# Mutations in an antibody Fv modelled against a bacterial toxin

The target is a toxin from the Bacteroidota/Chlorobiota group, or possibly one domain of it.

Target sequence: MVEIRFTRKAVEDLSDIWNYTADRWSERQADIYYRLLIASCRKLAGNPVLFGREYKELGEKVYGFKVNKHIVFYRIPDDGAIEVVRILHERMDLSNRFVD

The site comprises helical residues I32, R35, L36, A39, S40, R42, K43, L50 and F51, strand residue K66, and loop residues G52, R53, E54 and N68.

The binder is an antibody Fv, whose heavy and light chains are marked HC and LC. Numbering is sequential along each chain.

Starting design: VH: DVQLQESGPSLVKPSQTLSLTCSVTGDSITSDEWSWIRKFPGNRLEYMGYVNYSGSTDYNPSLKSRISITRDTSKNQYYLDLNSVTTEDTATYYCANNDNLYWGQGTLVTVSA VL: DIVLTQSPATLSVTPGNSVSLSCRASQSVDLYLHWYQQKSHESPRLLIKAAEILASGIPSRFSGSGSGTDFTLSINSVETEDFGMYFCQQSWSWPTTFGGGTKLEIK

Folding the sequences together gives this model.
Amino acid sequence: MVEIRFTRKAVEDLSDIWNYTADRWSERQADIYYRLLIASCRKLAGNPVLFGREYKELGEKVYGFKVNKHIVFYRIPDDGAIEVVRILHERMDLSNRFVD
Amino acid sequence: DVQLQESGPSLVKPSQTLSLTCSVTGDSITSDEWSWIRKFPGNRLEYMGYVNYSGSTDYNPSLKSRISITRDTSKNQYYLDLNSVTTEDTATYYCANNDNLYWGQGTLVTVSA
Amino acid sequence: DIVLTQSPATLSVTPGNSVSLSCRASQSVDLYLHWYQQKSHESPRLLIKAAEILASGIPSRFSGSGSGTDFTLSINSVETEDFGMYFCQQSWSWPTTFGGGTKLEIK
Repeated sequence: MVEIRFTRKAVEDLSDIWNYTADRWSERQADIYYRLLIASCRKLAGNPVLFGREYKELGEKVYGFKVNKHIVFYRIPDDGAIEVVRILHERMDLSNRFVD
Repeated sequence: DVQLQESGPSLVKPSQTLSLTCSVTGDSITSDEWSWIRKFPGNRLEYMGYVNYSGSTDYNPSLKSRISITRDTSKNQYYLDLNSVTTEDTATYYCANNDNLYWGQGTLVTVSA
Repeated sequence: DIVLTQSPATLSVTPGNSVSLSCRASQSVDLYLHWYQQKSHESPRLLIKAAEILASGIPSRFSGSGSGTDFTLSINSVETEDFGMYFCQQSWSWPTTFGGGTKLEIK
């Protein structure tokens, strides 16, 4: 099974998504959505090239995998792991928000 | 508002190629992944395959080299070709997007001599 | 291929009562289990995405639960418009597969 690593920015994105969802709906819905995001990363680890789309506009070898209204952005380092670098809402200004 | 509509023949003879068109309105065909799904008599559903954002395809192994899914971005359409059909290919054929949120109405294709 | 087994095959219910439909996977599909409704002469309609997420426009009397191999679709206080076929689908492993369906009919 492919190793999954999260950058500090990706962990912050997960926390922000949880807090936003909990504020707008409920803690229960936030937990459900968090579980879906983590499960989606496990699915992605099964075949990271097949499931992802390359986002050349965001950088060299940056891939994205859509989960509901968010996109999980990742790279595939030389050791074959998956490095999740950002998790951003699909309607965000991705070019500006990706590098934050 | 995204809408999908299947079109093609309702009757195909054994050993011929079944060819269907899905016309997509309300969104660009390059904005999503698009699939073909069929429902056999007796309510069994089969996911046949899809074409992704880049135009790459993946097919159900049960259909092997008999299936081809292609698209024409200028017409906003995608297509199903199923070669060498038999009476076992009689089914209602649906086009749908990746999340299976949008489905066409379905078209019954009967394979009969 | 991952086999999805739905039970019961047919479920008869009086409107106003609640029901639960089962979908069991031959191996884990994590949360990637989806539920569809199909009424006579209509296309399938997505009800529940990823085990528990209610699809847009779907009444709150529908709910989903489960993970791994055992999943349930619940309909609280069945209405006459709810009768028809219900299918589960896994999208965890290729090829994507469907269950054999449960027919919900008036008692």

All structures and outcomes described here come from computation, and none reflects a measurement of binding. The starting design has no reliably predicted position on the toxin.

## 1. LC L31→S/E52→K

Variant LC L31→S/E52→K, assessed against the target, shows a predicted loss in affinity relative to the start. It makes a hydrophobic CDR-L1 residue small and polar and reverses a charge in CDR-L2. Neither design docks reliably, so contacts cannot explain the loss, and both mutations are dropped.

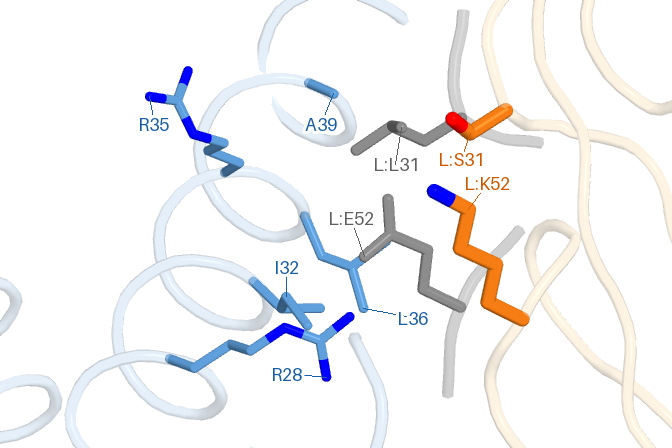
LC L31→S/E52→K, with old side chains in gray, new ones in orange, and target R28, I32, R35, L36 and A39 in blue. Dashes in these pictures mark polar contacts in a single prediction; the text follows the consensus of the predictions, so the two can differ.

## 2. LC E52→R

By the model's reckoning, LC E52→R is a weaker binder than the starting design. The placement remains uncertain. A positive charge in CDR-L2 may be unwelcome near an arginine-rich surface, an inference that also fits the lysine of variant 1. LC E52 stays.

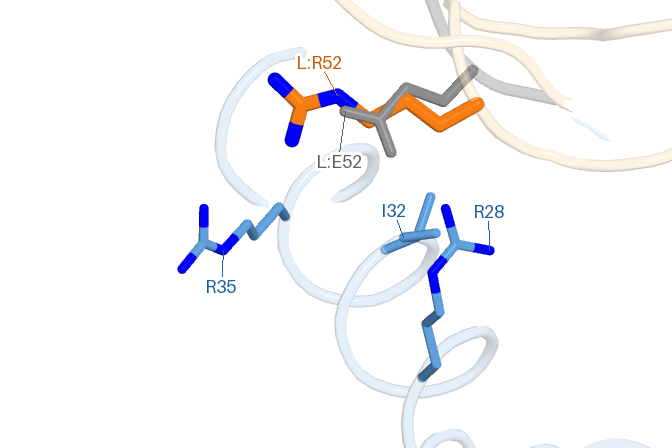
LC E52→R with target R28, I32 and R35.

## 3. LC Y32→F

Owing to LC Y32→F, the modelled complex strengthens. A well-defined binding mode emerges, in which this CDR-L1 ring lies against target A39, S40 and K43. Removing the hydroxyl plausibly suits the alanine methyl group and the hydrocarbon stem of the lysine, although the starting design offers no dependable contacts for comparison. This variant becomes the best design so far.

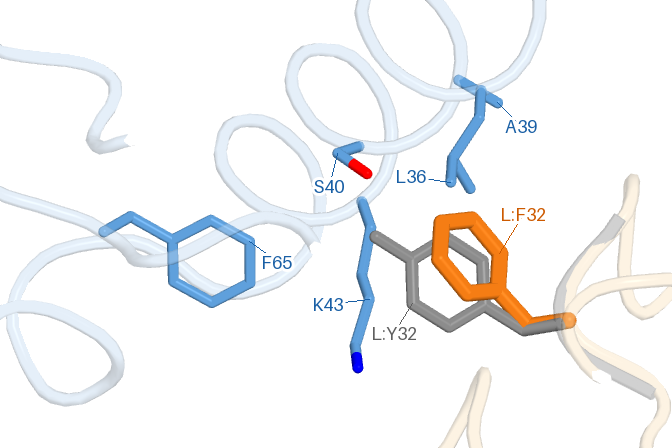
LC Y32→F with target L36, A39, S40, K43 and F65.

## 4. LC D30→N

Variant LC D30→N gives a large loss in predicted affinity. The CDR-L1 aspartate forms a salt bridge with target R42, and with asparagine the Fv can no longer be placed with confidence. The two side chains are nearly the same size, which points to the negative charge as the feature that matters. LC D30 is retained.

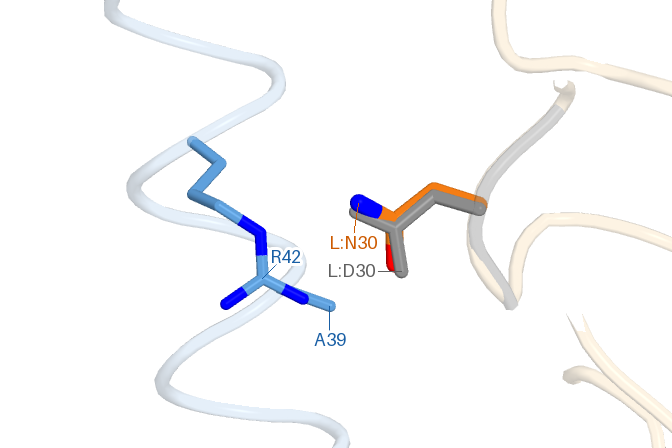
LC D30→N, superimposed on the earlier design's pose, with target A39 and R42.

## 5. LC K49→A

The model rates LC K49→A a weaker binder than the best design so far. This framework lysine only grazes target N68, yet shortening it leaves the binding mode uncertain. So marginal a contact does not readily explain the loss; the lysine may also support the neighbouring loops. The mutation is discarded.

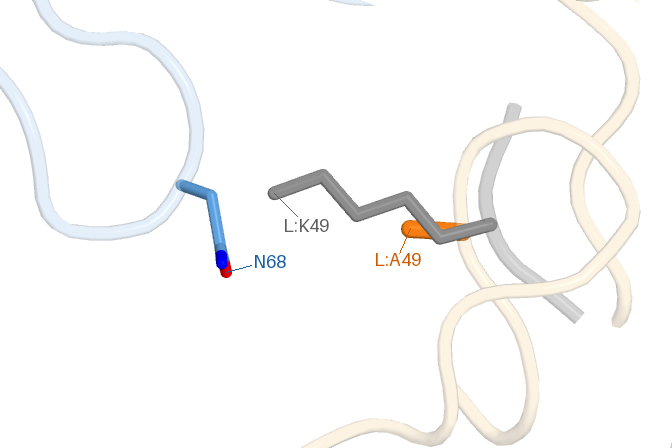
LC K49→A with target N68.

## 6. LC L31→W/K49→Y

With LC L31→W/K49→Y, the computed complex weakens sharply. Beforehand, LC L31 in CDR-L1 rests on target R35 and A39 and framework LC K49 brushes target N68; afterwards, no dependable arrangement is found. Bulky rings may crowd the interface, but their separate effects are unknown. Neither is kept.

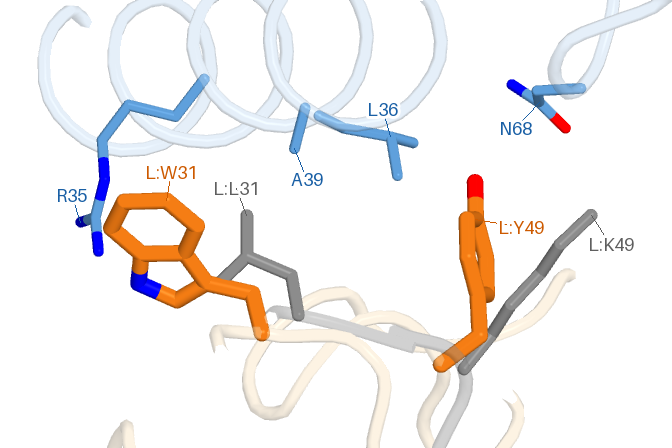
LC L31→W/K49→Y with target R35, L36, A39 and N68.

## 7. HC Y53→G

Variant HC Y53→G shows essentially no change in predicted affinity. The CDR-H2 tyrosine lies against target R53, whereas glycine makes no lasting contact. Meanwhile, HC D58 gains packing against target L50. Either the ring contributes little or the new contact offsets its removal. The best design so far keeps HC Y53.

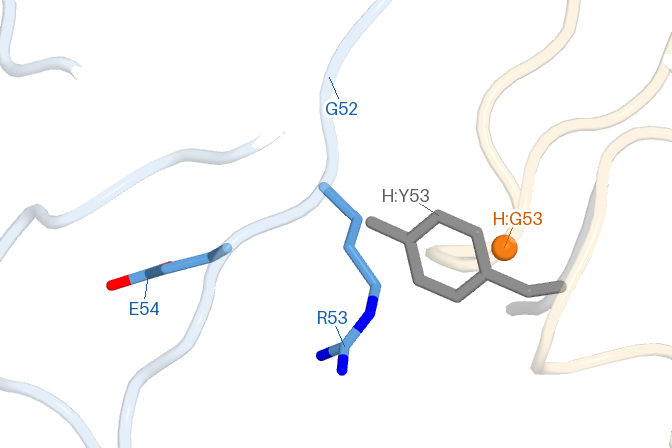
HC Y53→G with target G52, R53 and E54.

## 8. LC F32→I

As modelled, LC F32→I binds more weakly than the best design so far. The phenylalanine covers target A39, S40 and K43, while the isoleucine variant has no well-defined position. Hydrophobicity alone appears insufficient, perhaps because a shorter, branched side chain cannot reproduce the ring's broad face. LC F32 stays.

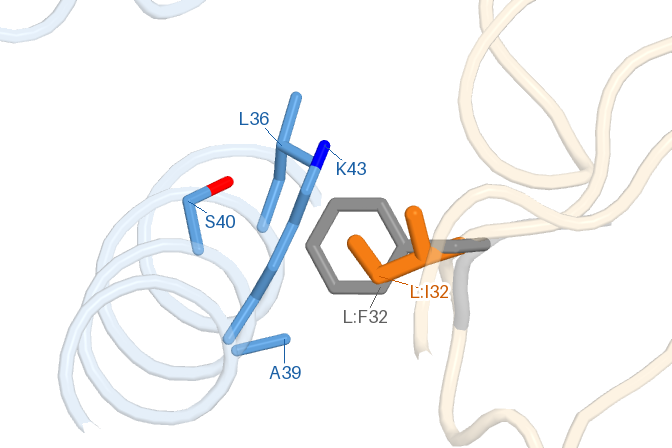
LC F32→I with target L36, A39, S40 and K43.

## 9. HC S54→D/N98→L

Owing to HC S54→D/N98→L, the complex is predicted to strengthen. Neither the CDR-H2 position (54) nor the CDR-H3 position (98) touches the toxin consistently, before or after, and a salt bridge from LC E52 to target R28 is lost. The contacts therefore do not explain the gain, and neither mutation can be credited alone. Both are carried forward.

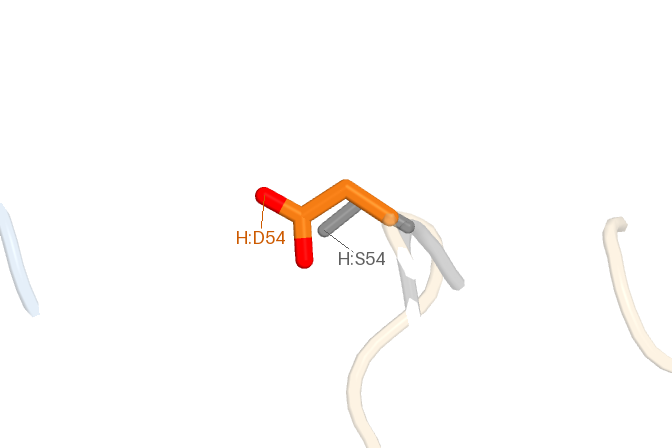
HC S54→D, with no target residue near enough to be drawn.

## 10. LC P95→L

Variant LC P95→L gives a large gain in computed affinity. Neither proline nor leucine at this CDR-L3 position makes persistent contact with the toxin, but the adjacent LC W94 now settles against target L50. Proline restricts the backbone, so its replacement may let the loop present the tryptophan to that hydrophobic residue. The mutation joins the best design so far.

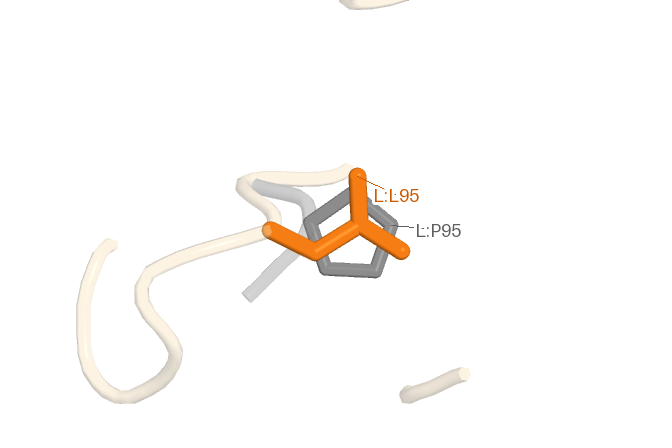
LC P95→L, with no target residue within drawing range.

## 11. LC F32→L

By the model's estimate, LC F32→L is a weaker binder than the best design so far. Leucine still meets target K43 but gives up target A39 and S40. New packing of LC D30 against target A39 and a hydrogen bond from LC K49 to target N68 apparently do not compensate. As with isoleucine, an aliphatic chain seems a poor substitute for the ring, and LC F32 is retained.

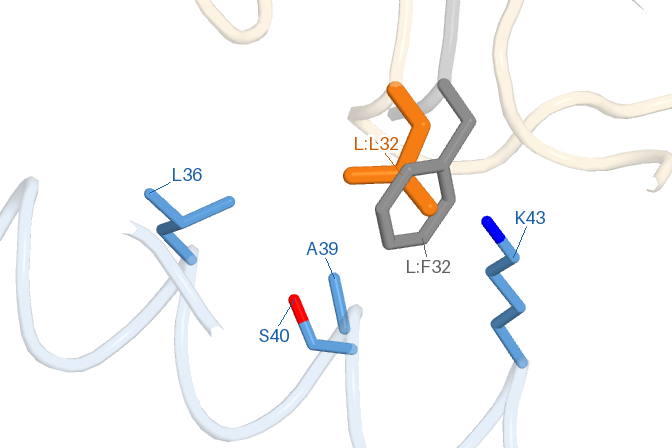
LC F32→L with target L36, A39, S40 and K43.

## 12. HC N100→H

With HC N100→H, the modelled complex remains about as stable as before. The CDR-H3 asparagine skims target K66, and histidine adds an equally faint contact with target N68. Such peripheral contacts probably contribute little with either side chain. The mutation is not adopted.

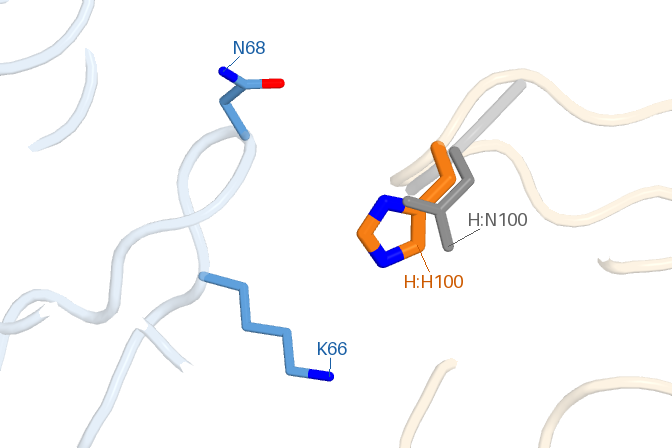
HC N100→H with target K66 and N68.

## 13. LC S91→A

Variant LC S91→A shows no appreciable change in predicted affinity. This CDR-L3 residue hydrogen-bonds to target K43 through its backbone, and alanine preserves the bond. The serine hydroxyl thus appears dispensable, but with nothing gained LC S91 remains.

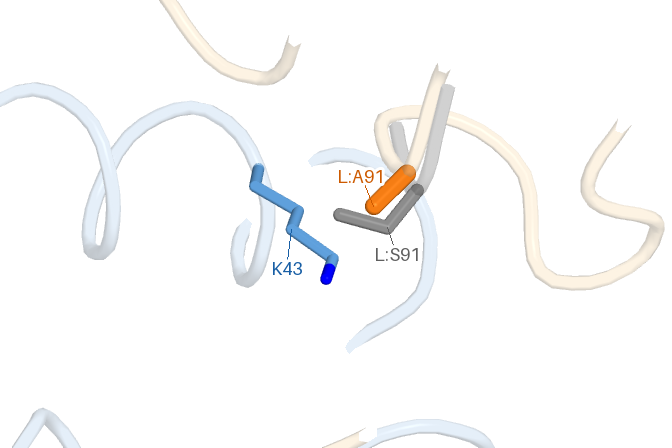
LC S91→A with target K43.

## 14. HC Y50→S/LC F32→Y

The model ranks HC Y50→S/LC F32→Y as a weaker binder than the best design so far. In CDR-H2, serine loses the tyrosine's light contact with target L50. LC Y32 keeps the packing against target A39, S40 and K43 and adds a hydrogen bond to S40. Burying a hydroxyl can cost more than such a bond returns, which would agree with variant 3, but the HC mutation may also be responsible. Both are dropped.

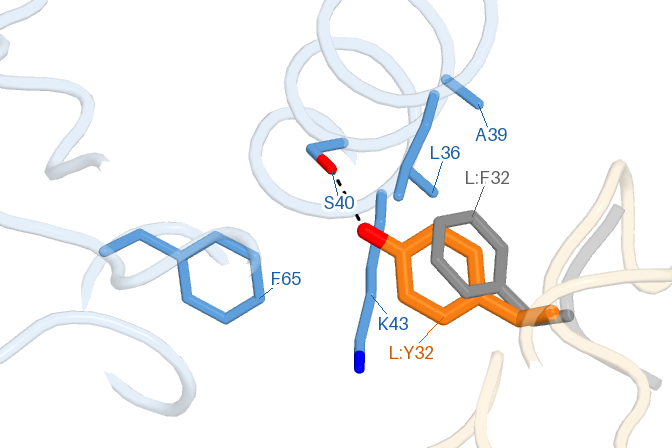
LC F32→Y with target L36, A39, S40, K43 and F65.

## 15. LC F32→N

Owing to LC F32→N, the predicted complex weakens greatly. The ring that covers target A39, S40 and K43 is gone, and the Fv no longer docks reliably. Asparagine is both smaller and polar, so it presumably supplies neither the shape nor the nonpolar surface this patch favors. LC F32 stays.

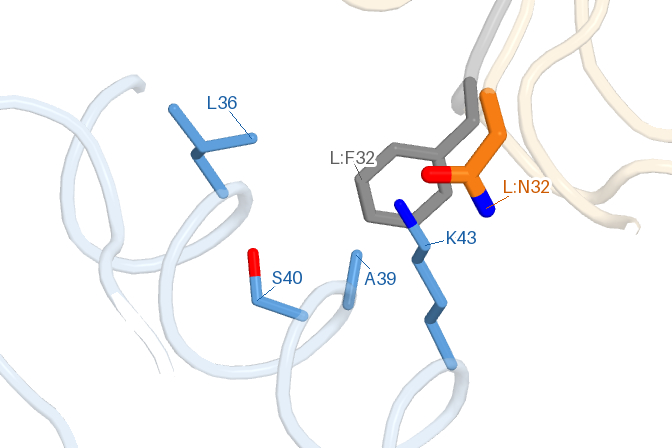
LC F32→N, superimposed on the earlier design's pose, with target L36, A39, S40 and K43.

## 16. HC D58→R

Variant HC D58→R brings a predicted gain in affinity. The CDR-H2 aspartate has no stable contact with the toxin, whereas arginine reaches target L50 and lies against it. Since leucine is uncharged, the benefit plausibly comes from arginine's long aliphatic stem. The mutation is carried forward.

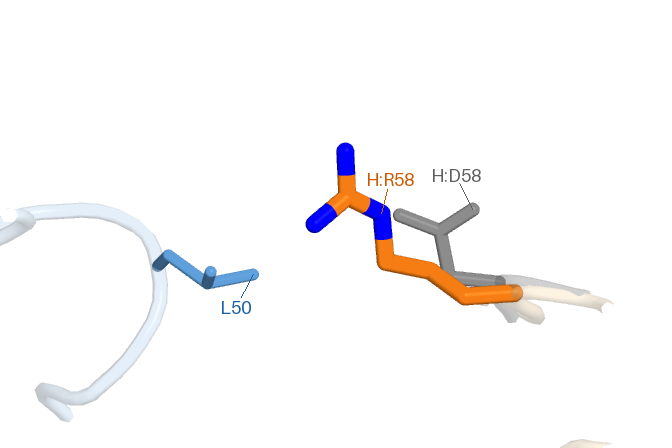
HC D58→R with target L50.

## 17. LC D30→Y

As computed, LC D30→Y binds far more weakly than the best design so far. The salt bridge with target R42 gives way to a glancing contact with target M1. Two very different neutral residues, asparagine and tyrosine, both cause large losses here, reinforcing the inference that the charge is needed. LC D30 is kept.

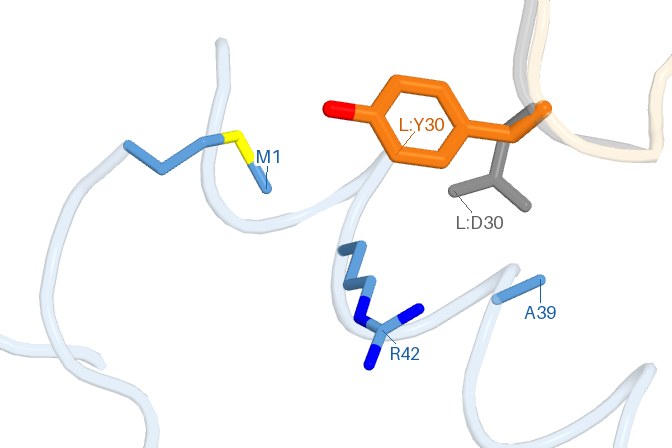
LC D30→Y with target M1, A39 and R42.

## 18. LC S91→I

With LC S91→I, the modelled complex weakens. The backbone hydrogen bond to target K43 persists, so the contacts do not account for the loss. Because alanine is tolerated, the larger, branched isoleucine may simply fit poorly in CDR-L3. The mutation is discarded.

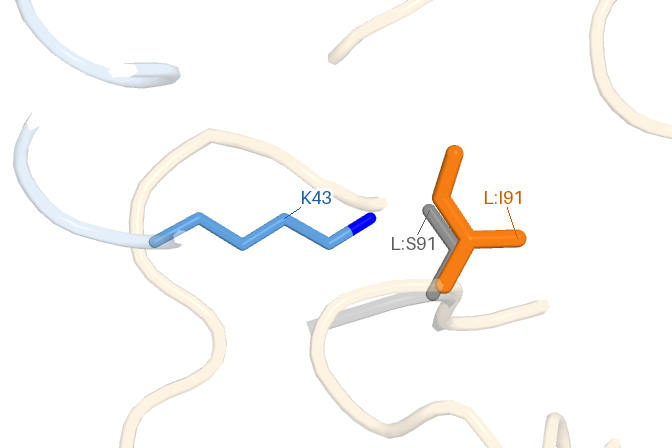
LC S91→I with target K43.

## Final design and target preferences

The best design overall is variant 16, which carries HC S54→D/D58→R/N98→L and LC Y32→F/P95→L. It is predicted to bind far better than the start, with a confidently modelled interface.

Final design: VH: DVQLQESGPSLVKPSQTLSLTCSVTGDSITSDEWSWIRKFPGNRLEYMGYVNYDGSTRYNPSLKSRISITRDTSKNQYYLDLNSVTTEDTATYYCANLDNLYWGQGTLVTVSA VL: DIVLTQSPATLSVTPGNSVSLSCRASQSVDLFLHWYQQKSHESPRLLIKAAEILASGIPSRFSGSGSGTDFTLSINSVETEDFGMYFCQQSWSWLTTFGGGTKLEIK

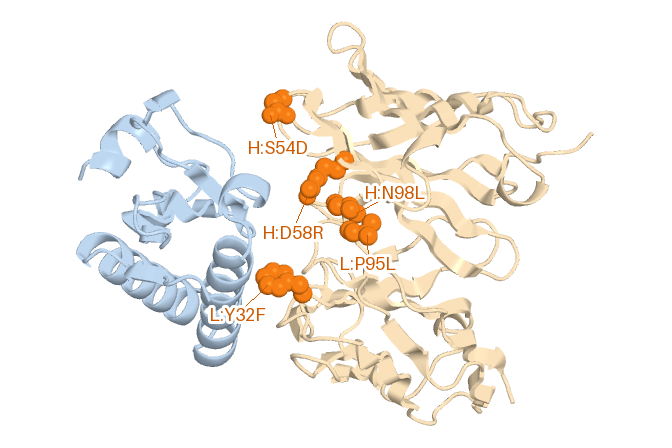
The final complex, with the target in pale blue, the binder in pale orange, and side chains that differ from the start as orange spheres.

The predictions favor an interface carried mainly by the light chain along the target's helical surface. The clearest preferences are an acidic residue at LC 30, where aspartate pairs with target R42, and phenylalanine at LC 32, which in the final model covers target L36, A39, S40 and K43.

Around these, LC L31 rests on target R35 and A39, LC E52 and LC I53 meet target I32, and LC W92 lies against target R42 and K43. LC E52 also forms a salt bridge with target R35. LC 91 binds target K43 through its backbone and does best with a small side chain.

Target L50 offers further hydrophobic contact, taken up by LC W94 when LC 95 is leucine and by the long side chain of HC R58. HC D54 and HC L98 are favored as a pair, for reasons the contacts do not reveal, while HC 53 and HC 100 tolerate the replacements tried.

The predictions argue against neutralizing LC 30, placing an aliphatic or polar residue at LC 32, introducing positive charge at LC 52, trimming LC K49 to alanine, or adding bulk at LC 91.